Interviewer: How does a binder grip a site made mostly of loops, where acidic side chains and exposed backbone lie beside small nonpolar patches? The target is a bacterial YbhB/YbcL family Raf kinase inhibitor-like protein.

Target: MQLTSSSFQQGAEIPEYYTSDGEDASPELSWRDAPSGTKSFALIVHDPDAPRPGGFTHWTVYNIPPETGHIEENVPDTERVTGLGMQGKNDGGKIGYMGPAPPSGTHRYFFRLYALDTMLHLGVRATHKEVGDAIKGHVLAQAELMGTYQNKKERAA

Starting minibinder: QKITFEEFKRLAQEMKDLRKKLKASTSIEEALKYYQKMIKVLNKLKNVDVESLTEEQKKEYEKSVRNFKNNGTKVFQRQVFKLEALANGDPPEY

Predicted starting complex, target first:
């Protein structure tokens, strides 16, 4: 299983448009080669370099339909999105995608997609911890896309 | 009443200017003021006479309206998060 974006390559810098310095829009994502038996996908976007224990989770999407292989750019910040599934709380306490905003240095942002053998029995506004616990024992495959972003003030300096 | 494509472009620029003011706000009350103005501008932007547009103009219009619909809430929520974090002594950025 492979996860890609039309907006940045693996290991490349995430364009400003998808960050706090731009529109805070979610990037386009595409994937292929999910295992047979996939019943749903979950996506977790995580920054392990954030200045807090456990990092910072920027986006959680769950109960993505098994026929889905694509997430359009700029998903609205709603609990349910037609054709996509459900969005959980990010670590800022809000629904949906919260773009990169590293307070210093260059941070790594991991987009992790999980192909699951079940739908998740979670309500709306699930936290990333609740989603992470719910996927245990159900992961058929996973894929990862990593982008970076540098603090804009340090870039200009 | 329907607006022209040129009026749409002026309102789209006003939307961009309001976003800059919102991002520069120093209180939640100030951020909310600019957000509410952005909602009013967005409602006007939806009144374009689509039948009068070229295909290139339709693409620009559709992309702009979709982005303004989705991004208005995001910029407001980001600014509220930043201002609340600063008030609590937490990091305002991640």
């Amino acid at each position: 299983m492979q996860l890609t974006s039309s907006s940045f390559q693996q290991g490349a810098e995430i364009p400003e448009y998808y960050t706090s310095d731009g529109e805070d829009a979610s990037p386009e994502l595409s994937w292929r080669d999910a295992p047979s038996g996939t019943k749903s996908f979950a996506l977790i976007v995580h920054d392990p370099d954030a200045p807090r224990p456990g990092g910072f989770t920027h986006w959680t999407v769950y109960n993505i339909p098994p026929e889905t292989g694509h997430i359009e750019e700029n998903v609205p910040d709603t609990e349910r999105v037609t054709g996509l599934g459900m969005q959980g709380k990010n670590d800022g306490g809000k629904i949906g995608y919260m773009g990169p905003a590293p307070p210093s240095g260059t941070h790594r942002y991991f987009f992790r997609l999980y192909a699951l053998d079940t739908m998740l029995h979670l309500g709306v506004r699930a936290t990333h911890k609740e989603v992470g616990d719910a996927i245990k024992g159900h992961v058929l495959a996973q894929a990862e896309l990593m982008g970076t972003y540098q603090n804009k003030k340090e870039r200009a300096a | 009443q329907k607006i022209t494509f040129e009026e749409f472009k002026r309102l789209a620029q006003e939307m961009k200017d309001l976003r800059k003011k919102l991002k520069a706000s120093t209180s939640i009350e100030e951020a909310l003021k600019y957000y509410q103005k952005m909602i009013k501008v967005l409602n006007k932007l939806k009144n374009v006479d689509v039948e009068s547009l070229t295909e290139e103009q339709k693409k620009e219009y559709e992309k702009s309206v979709r982005n303004f619909k989705n991004n208005g809430t995001k910029v407001f929520q980001r600014q509220v998060f930043k201002l609340e974090a600063l008030a609590n002594g937490d990091p305002p950025e991640y």

Designer: It has to replace the water around those polar groups with suitable partners. The starting binder offers its first and third helices and its tail loop. Every structure and outcome here is computed, and none is measured.

Interviewer: Give me a call on the binder's Arg78 to Tyr, in the third helix: keep, cut, or indifferent?

Designer: Cut; predicted binding worsens sharply. Arg78 forms a salt bridge with the target's Asp24, hydrogen-bonds to the Gly99 backbone and rests against Ser20 and Met98. With Tyr, no reliable complex emerges, probably because a neutral ring cannot replace that charge pairing. The starting design remains our template, the best so far.

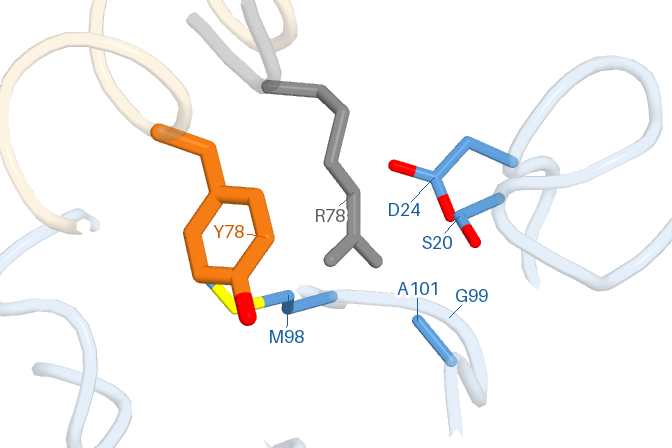
Arg78 to Tyr near Asp24, Met98 and Gly99, with the old side chain gray, the new one orange and target residues blue. Here and below, any dashes link polar atoms that lie close in one sampled model; the text goes by what most predictions agree on, which may be fewer bonds.

Interviewer: Does a candidate with Lys74 to Tyr, Arg78 to Trp, Phe81 to Leu and Tyr94 to Val bind less well than the template?

Designer: Yes, far less well in the prediction, with no convincing pose. The third helix loses Lys74's salt bridge to the target's Asp77 along with Arg78's to Asp24. That could suffice, though the other edits may contribute.

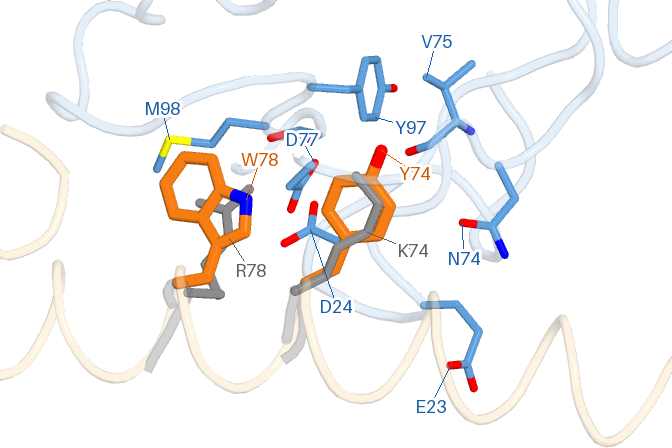
Arg78 to Trp and Lys74 to Tyr, laid onto the template's pose near the target's Asp24 and Asp77.

Interviewer: Do Gln77 to Gly, in the third helix, and Tyr94 to Ile, in the tail, impair binding?

Designer: No, they improve predicted binding and enter the template. Position 77 only grazes the target either way. Ile94 keeps Tyr's packing against the target's Phe56 and its backbone hydrogen bond with Ala101, but loses contact with Pro51, Arg52 and Tyr109. These contacts don't explain the gain.

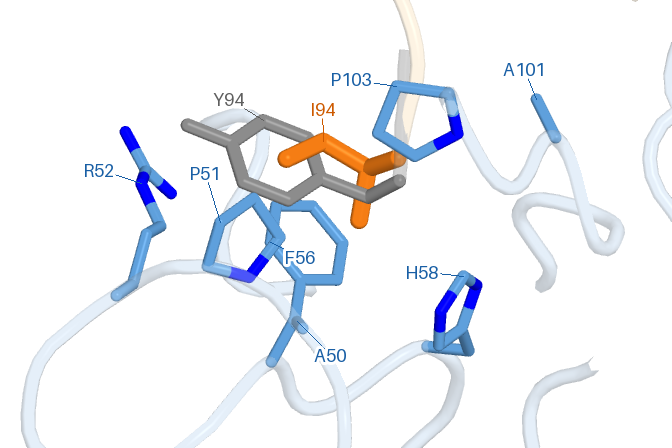
Tyr94 to Ile near the target's Pro51, Phe56 and Ala101.

Interviewer: Your call on Arg66 to Pro with Glu93 to Lys?

Designer: Cut; modelled binding falls steeply, and the placement becomes uncertain. Arg66 pairs with the target's Glu72 and hydrogen-bonds to the backbone of Glu73 and Asn74. Proline cannot do that and may distort the third helix. Glu93, lying against the target's Ala101 and Pro103, also reverses charge, so the cause is unresolved.

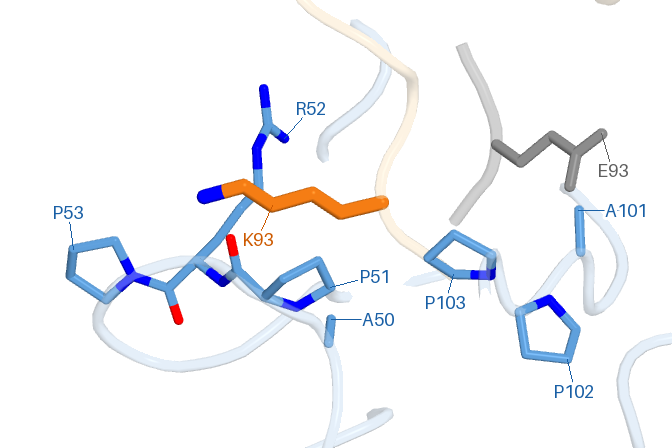
Glu93 to Lys, laid onto the template's pose near the target's Ala101 and Pro103.

Interviewer: Does the binder do less well with Arg19 to Leu, Arg66 to Phe, Phe81 to Pro and Glu93 to Ala?

Designer: Yes, it is expected to bind much less well, and no dependable pose appears. Salt bridges to the target's Glu23 and Glu72 go, while a helix-disrupting proline replaces the ring covering its Gly92 and Met98. Any of these might matter.

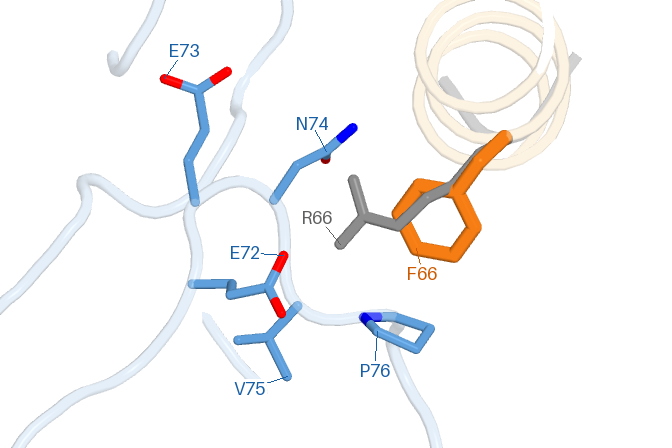
Arg66 to Phe near the target's Glu72, Glu73 and Asn74.

Interviewer: Does Phe81 to Trp alone impair binding?

Designer: No; predicted binding is about level, so the template keeps Phe. Trp still covers the target's Met98, reaches Lys94 and hydrogen-bonds to the Gly92 backbone, as its ring NH allows. Meanwhile the binder's Asn71 switches a hydrogen bond from Glu23 to Tyr17. New contacts need not bring a net gain.

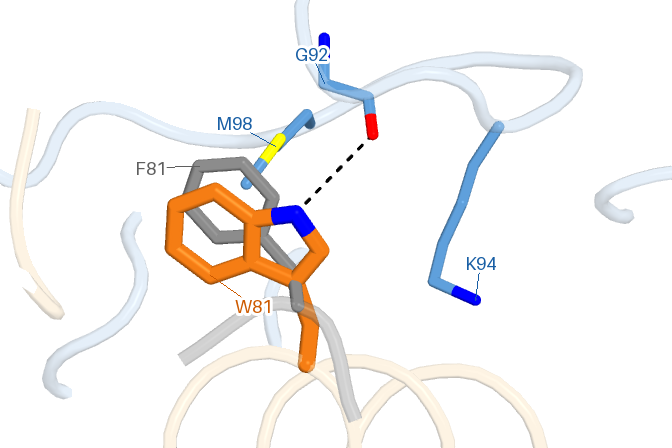
Phe81 to Trp near the target's Gly92, Lys94 and Met98.

Interviewer: Keep, cut, or indifferent on Arg78 to Tyr with Glu93 to Met?

Designer: Cut; computed binding is far worse, without a credible complex. Tyr78 again removes the partner for the target's Asp24. It does comparable damage alone, so we learn little about Met93.

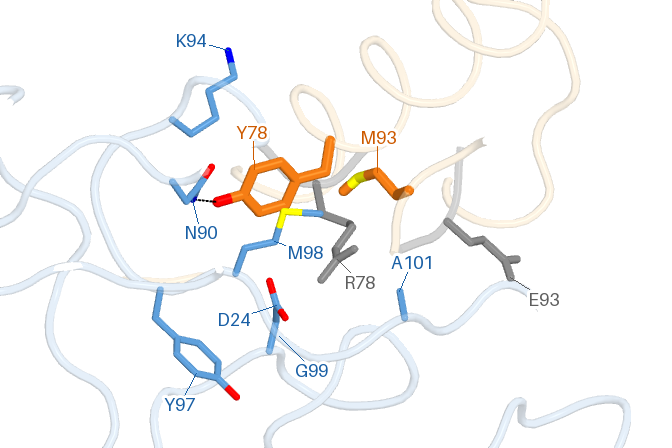
Arg78 to Tyr and Glu93 to Met near the target's Asp24, Met98 and Ala101.

Interviewer: Is binding weaker with Arg66 to Gly, Arg78 to Gln, Val80 to Ala and Glu93 to Asp?

Designer: Yes, the prediction is much weaker and the pose unsettled. Val80 merely brushes the target's Lys94, so the lost arginines are likelier culprits. Gln can hydrogen-bond, but offers the target's Asp24 no positive charge.

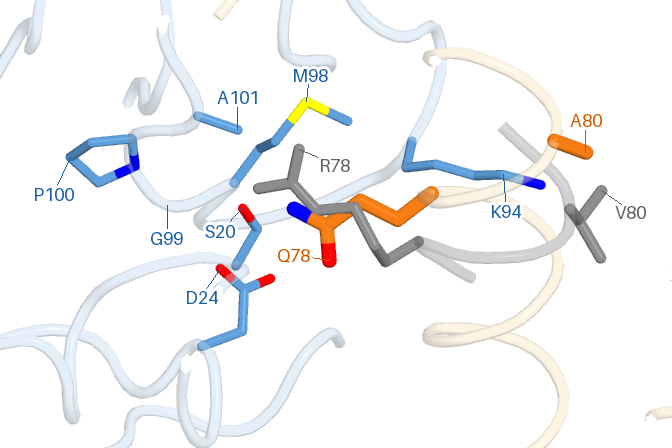
Arg78 to Gln and Val80 to Ala near the target's Asp24, Lys94 and Gly99.

Interviewer: Do Lys74 to His, Gly77 to Met, Arg78 to Thr and Glu93 to Ala impair binding?

Designer: Yes, severely in the prediction, which gives no trustworthy pose. His and Thr are shorter and largely neutral, so they probably leave the target's Asp77 and Asp24 unpaired, although no edit is isolated here.

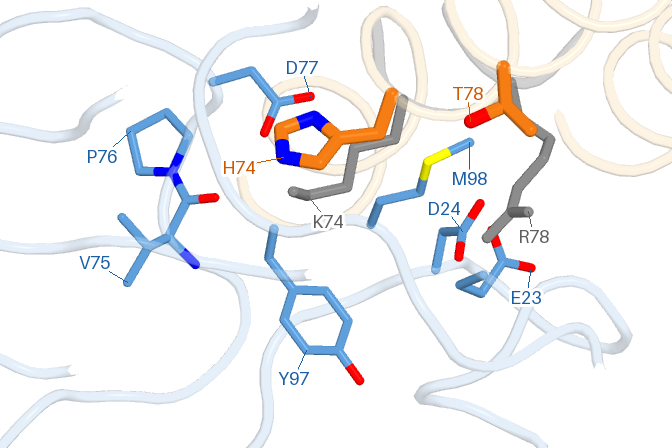
Lys74 to His and Arg78 to Thr, laid onto the template's pose near the target's Asp24 and Asp77.

Interviewer: What is the call on Ser27 to Thr, Asn67 to Asp, Lys69 to Ala and Phe81 to Trp?

Designer: Keep; predicted binding improves, and the template takes them all. Positions 27 and 69 make no lasting target contact. Asp67 retains the hydrogen bond to the target's Asn74 but sits near the like-charged Glu73, which gains a salt bridge from the binder's Lys63. Trp81 again bonds to Gly92, but it made little difference alone, so the credit stays with the combination.

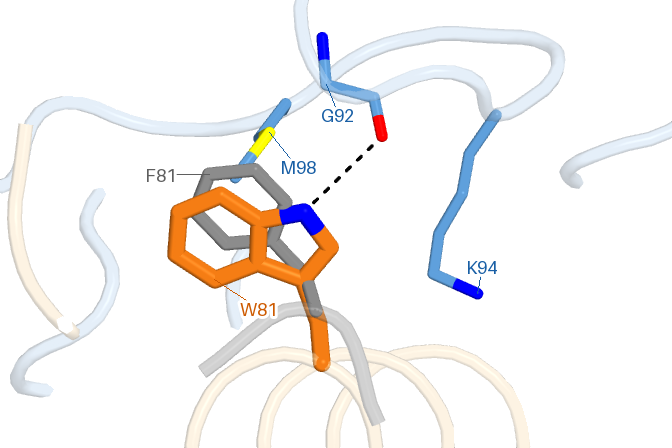
Phe81 to Trp beside the target's Gly92, Lys94 and Met98.

Interviewer: Does the Lys74 to Val candidate bind less well?

Designer: Yes, far less well as modelled, with no clear docking position. Lys74 runs along the target's Asp24 and Ala25, hydrogen-bonds to the Val75 backbone and pairs with Asp77. Short, nonpolar Val suggests by its failure that reach and charge matter here.

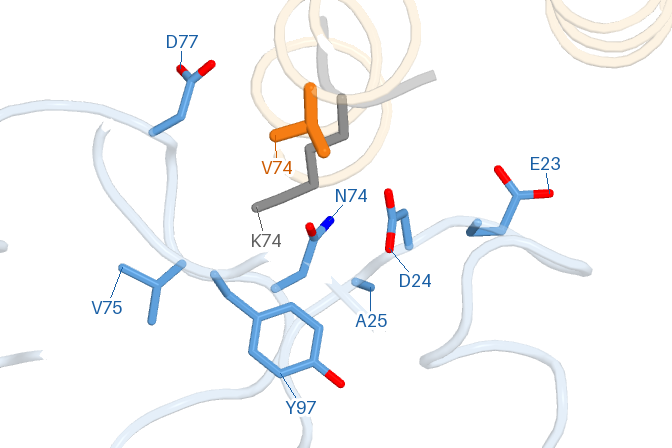
Lys74 to Val near the target's Asp24, Val75 and Asp77.

Interviewer: Do Arg19 to Phe, Asn71 to Ser, Trp81 to Phe and Ile94 to Tyr impair binding?

Designer: Yes, predicted binding drops heavily and the pose becomes doubtful. Earlier templates accommodate Phe81 and Tyr94, so suspicion falls on losing Arg19's salt bridge to the target's Glu23, or Asn71's hydrogen bonds to its Tyr17 and Asn74.

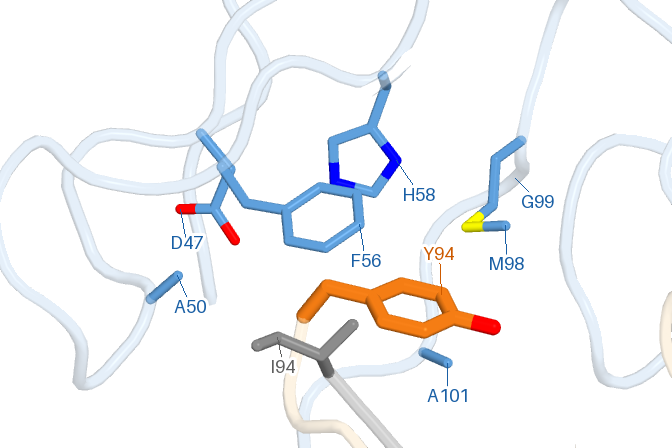
Ile94 to Tyr near the target's Ala50, Phe56 and Ala101.

Interviewer: And your call on Arg19 to Phe, Asp67 to Asn, Glu93 to Gly and Ile94 to Tyr?

Designer: Indifferent; computed binding is roughly flat, and the template stays. Phe19 leans on the target's Glu23, Asn67 still bonds to Asn74, Gly93 gives up most of its packing, and Tyr94 adds a backbone bond to Tyr109. Salt bridges to Glu23, Glu72 and Glu73 vanish, though gains could mask their loss. With Phe19 tolerated, Ser71 becomes the leading suspect in the previous candidate.

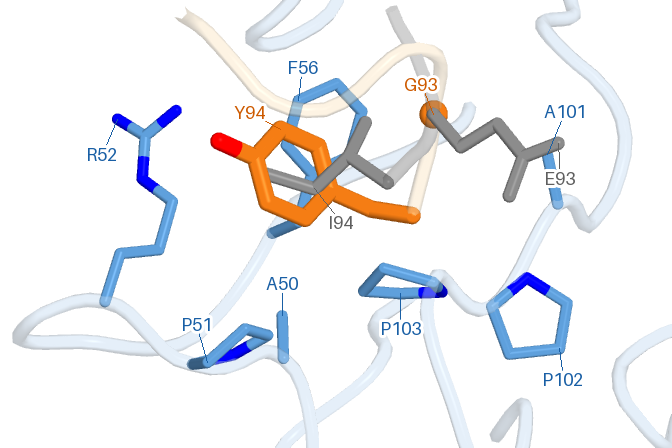
Ile94 to Tyr and Glu93 to Gly near the target's Phe56, Ala101 and Pro103.

Interviewer: Does a candidate with Lys23 to Glu, Asn70 to Ala, Lys74 to Pro and Glu93 to Lys bind less well?

Designer: Yes, predicted binding is far poorer, with no stable placement. Lys23 and Asn70 normally hydrogen-bond to the target's backbone, at Ser20, Gly22 and Asn74. Losing them may hurt, but trading Lys74 for a mid-helix proline could be enough.

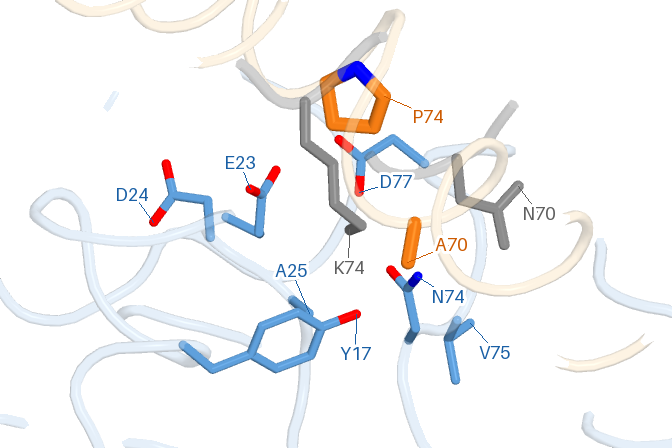
Lys74 to Pro and Asn70 to Ala, laid onto the template's pose near the target's Asn74 and Asp77.

Interviewer: Do Phe5 to Met, Arg19 to Phe, Lys20 to Val and Phe76 to Tyr impair binding?

Designer: No, they improve modelled binding and join the template. Phe19, in the first helix, gives up the salt bridge and only skims the target's Glu23. The other positions have no consistent target contact, so the interface offers no clear explanation.

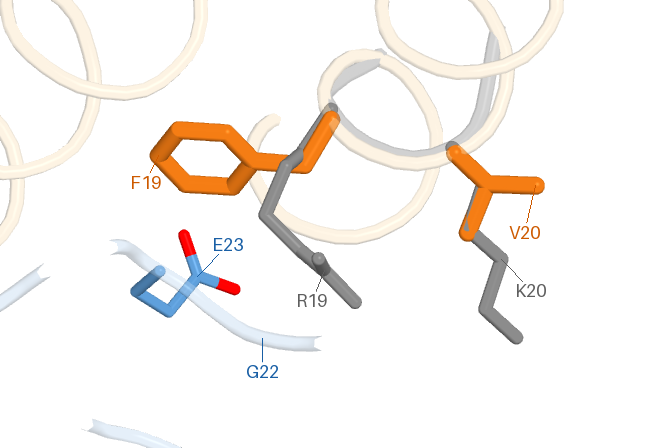
Arg19 to Phe and Lys20 to Val near the target's Gly22 and Glu23.

Interviewer: Keep, cut, or indifferent on Asn70 to Glu with Arg78 to Ile?

Designer: Cut; expected binding worsens greatly, leaving no reliable pose. Glu cannot donate a hydrogen bond as Asn does, and it adds negative charge near an acidic loop. Ile abandons the target's Asp24, like the other replacements for Arg78. Either could be responsible.

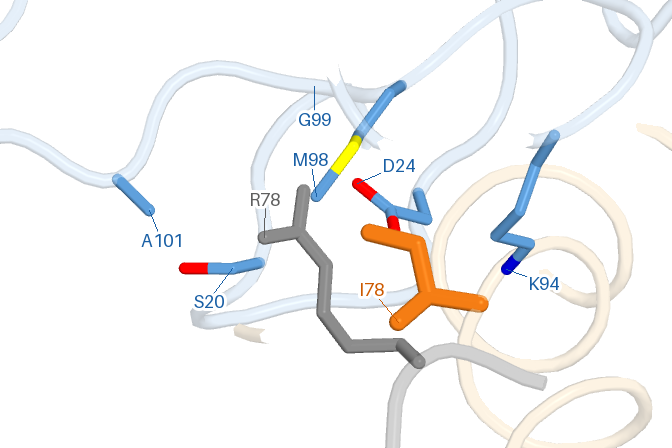
Arg78 to Ile, laid onto the template's pose near the target's Asp24, Met98 and Gly99.

Interviewer: Does Met38 to Ala, in the second helix, weaken binding?

Designer: No, it is predicted to bind better, so it is kept. Neither side chain holds a target contact. The binder's Asp67 gains a backbone hydrogen bond to the target's Asn74, while Arg66 and Asn71 lose bonds to that loop. Altered helix packing might be involved, but the contacts don't settle it.

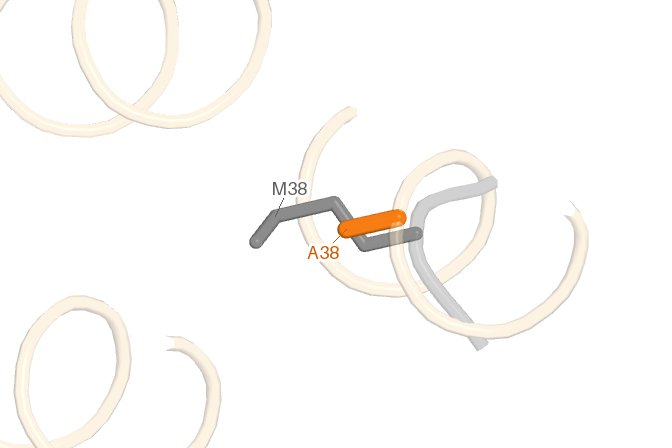
Met38 to Ala, with no target residue close enough to draw.

Interviewer: Which design is best overall?

Designer: That last template, with a confidently modelled interface and far better predicted binding than the start.

Final binder: QKITMEEFKRLAQEMKDLFVKLKASTTIEEALKYYQKAIKVLNKLKNVDVESLTEEQKKEYEKSVRDFANNGTKVYGRQVWKLEALANGDPPEI

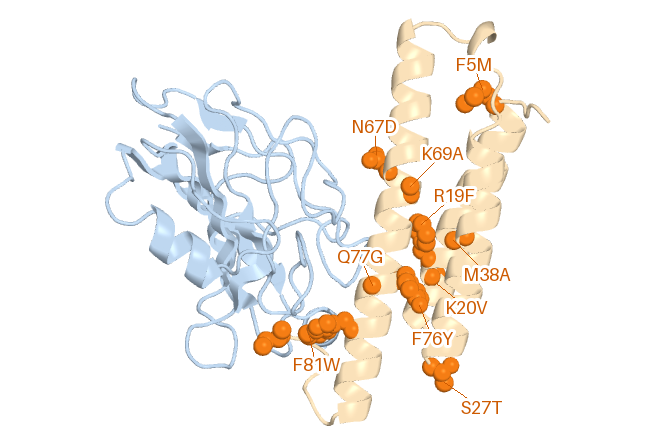
The final complex, with the target pale blue, the binder pale orange and side chains that differ from the start as orange spheres.

Interviewer: What does this target want from a binder?

Designer: The predictions most clearly favor long, positive side chains at binder positions 74 and 78, meeting the target's Asp77 and Asp24 and nearby backbone. With less certainty, they favor Asn70 and Asn71 for hydrogen bonding, and Lys23, Lys63 and Arg66 facing the target's Glu23, Glu73 and Glu72. An aromatic ring suits position 81, over the target's Met98, and Ile or Tyr suits position 94, against its Phe56, with the backbone bonded to Ala101. Positions 19 and 93 can do without their charges in some combinations. Avoid neutral replacements for Lys74 or Arg78, and be wary of proline in the third helix.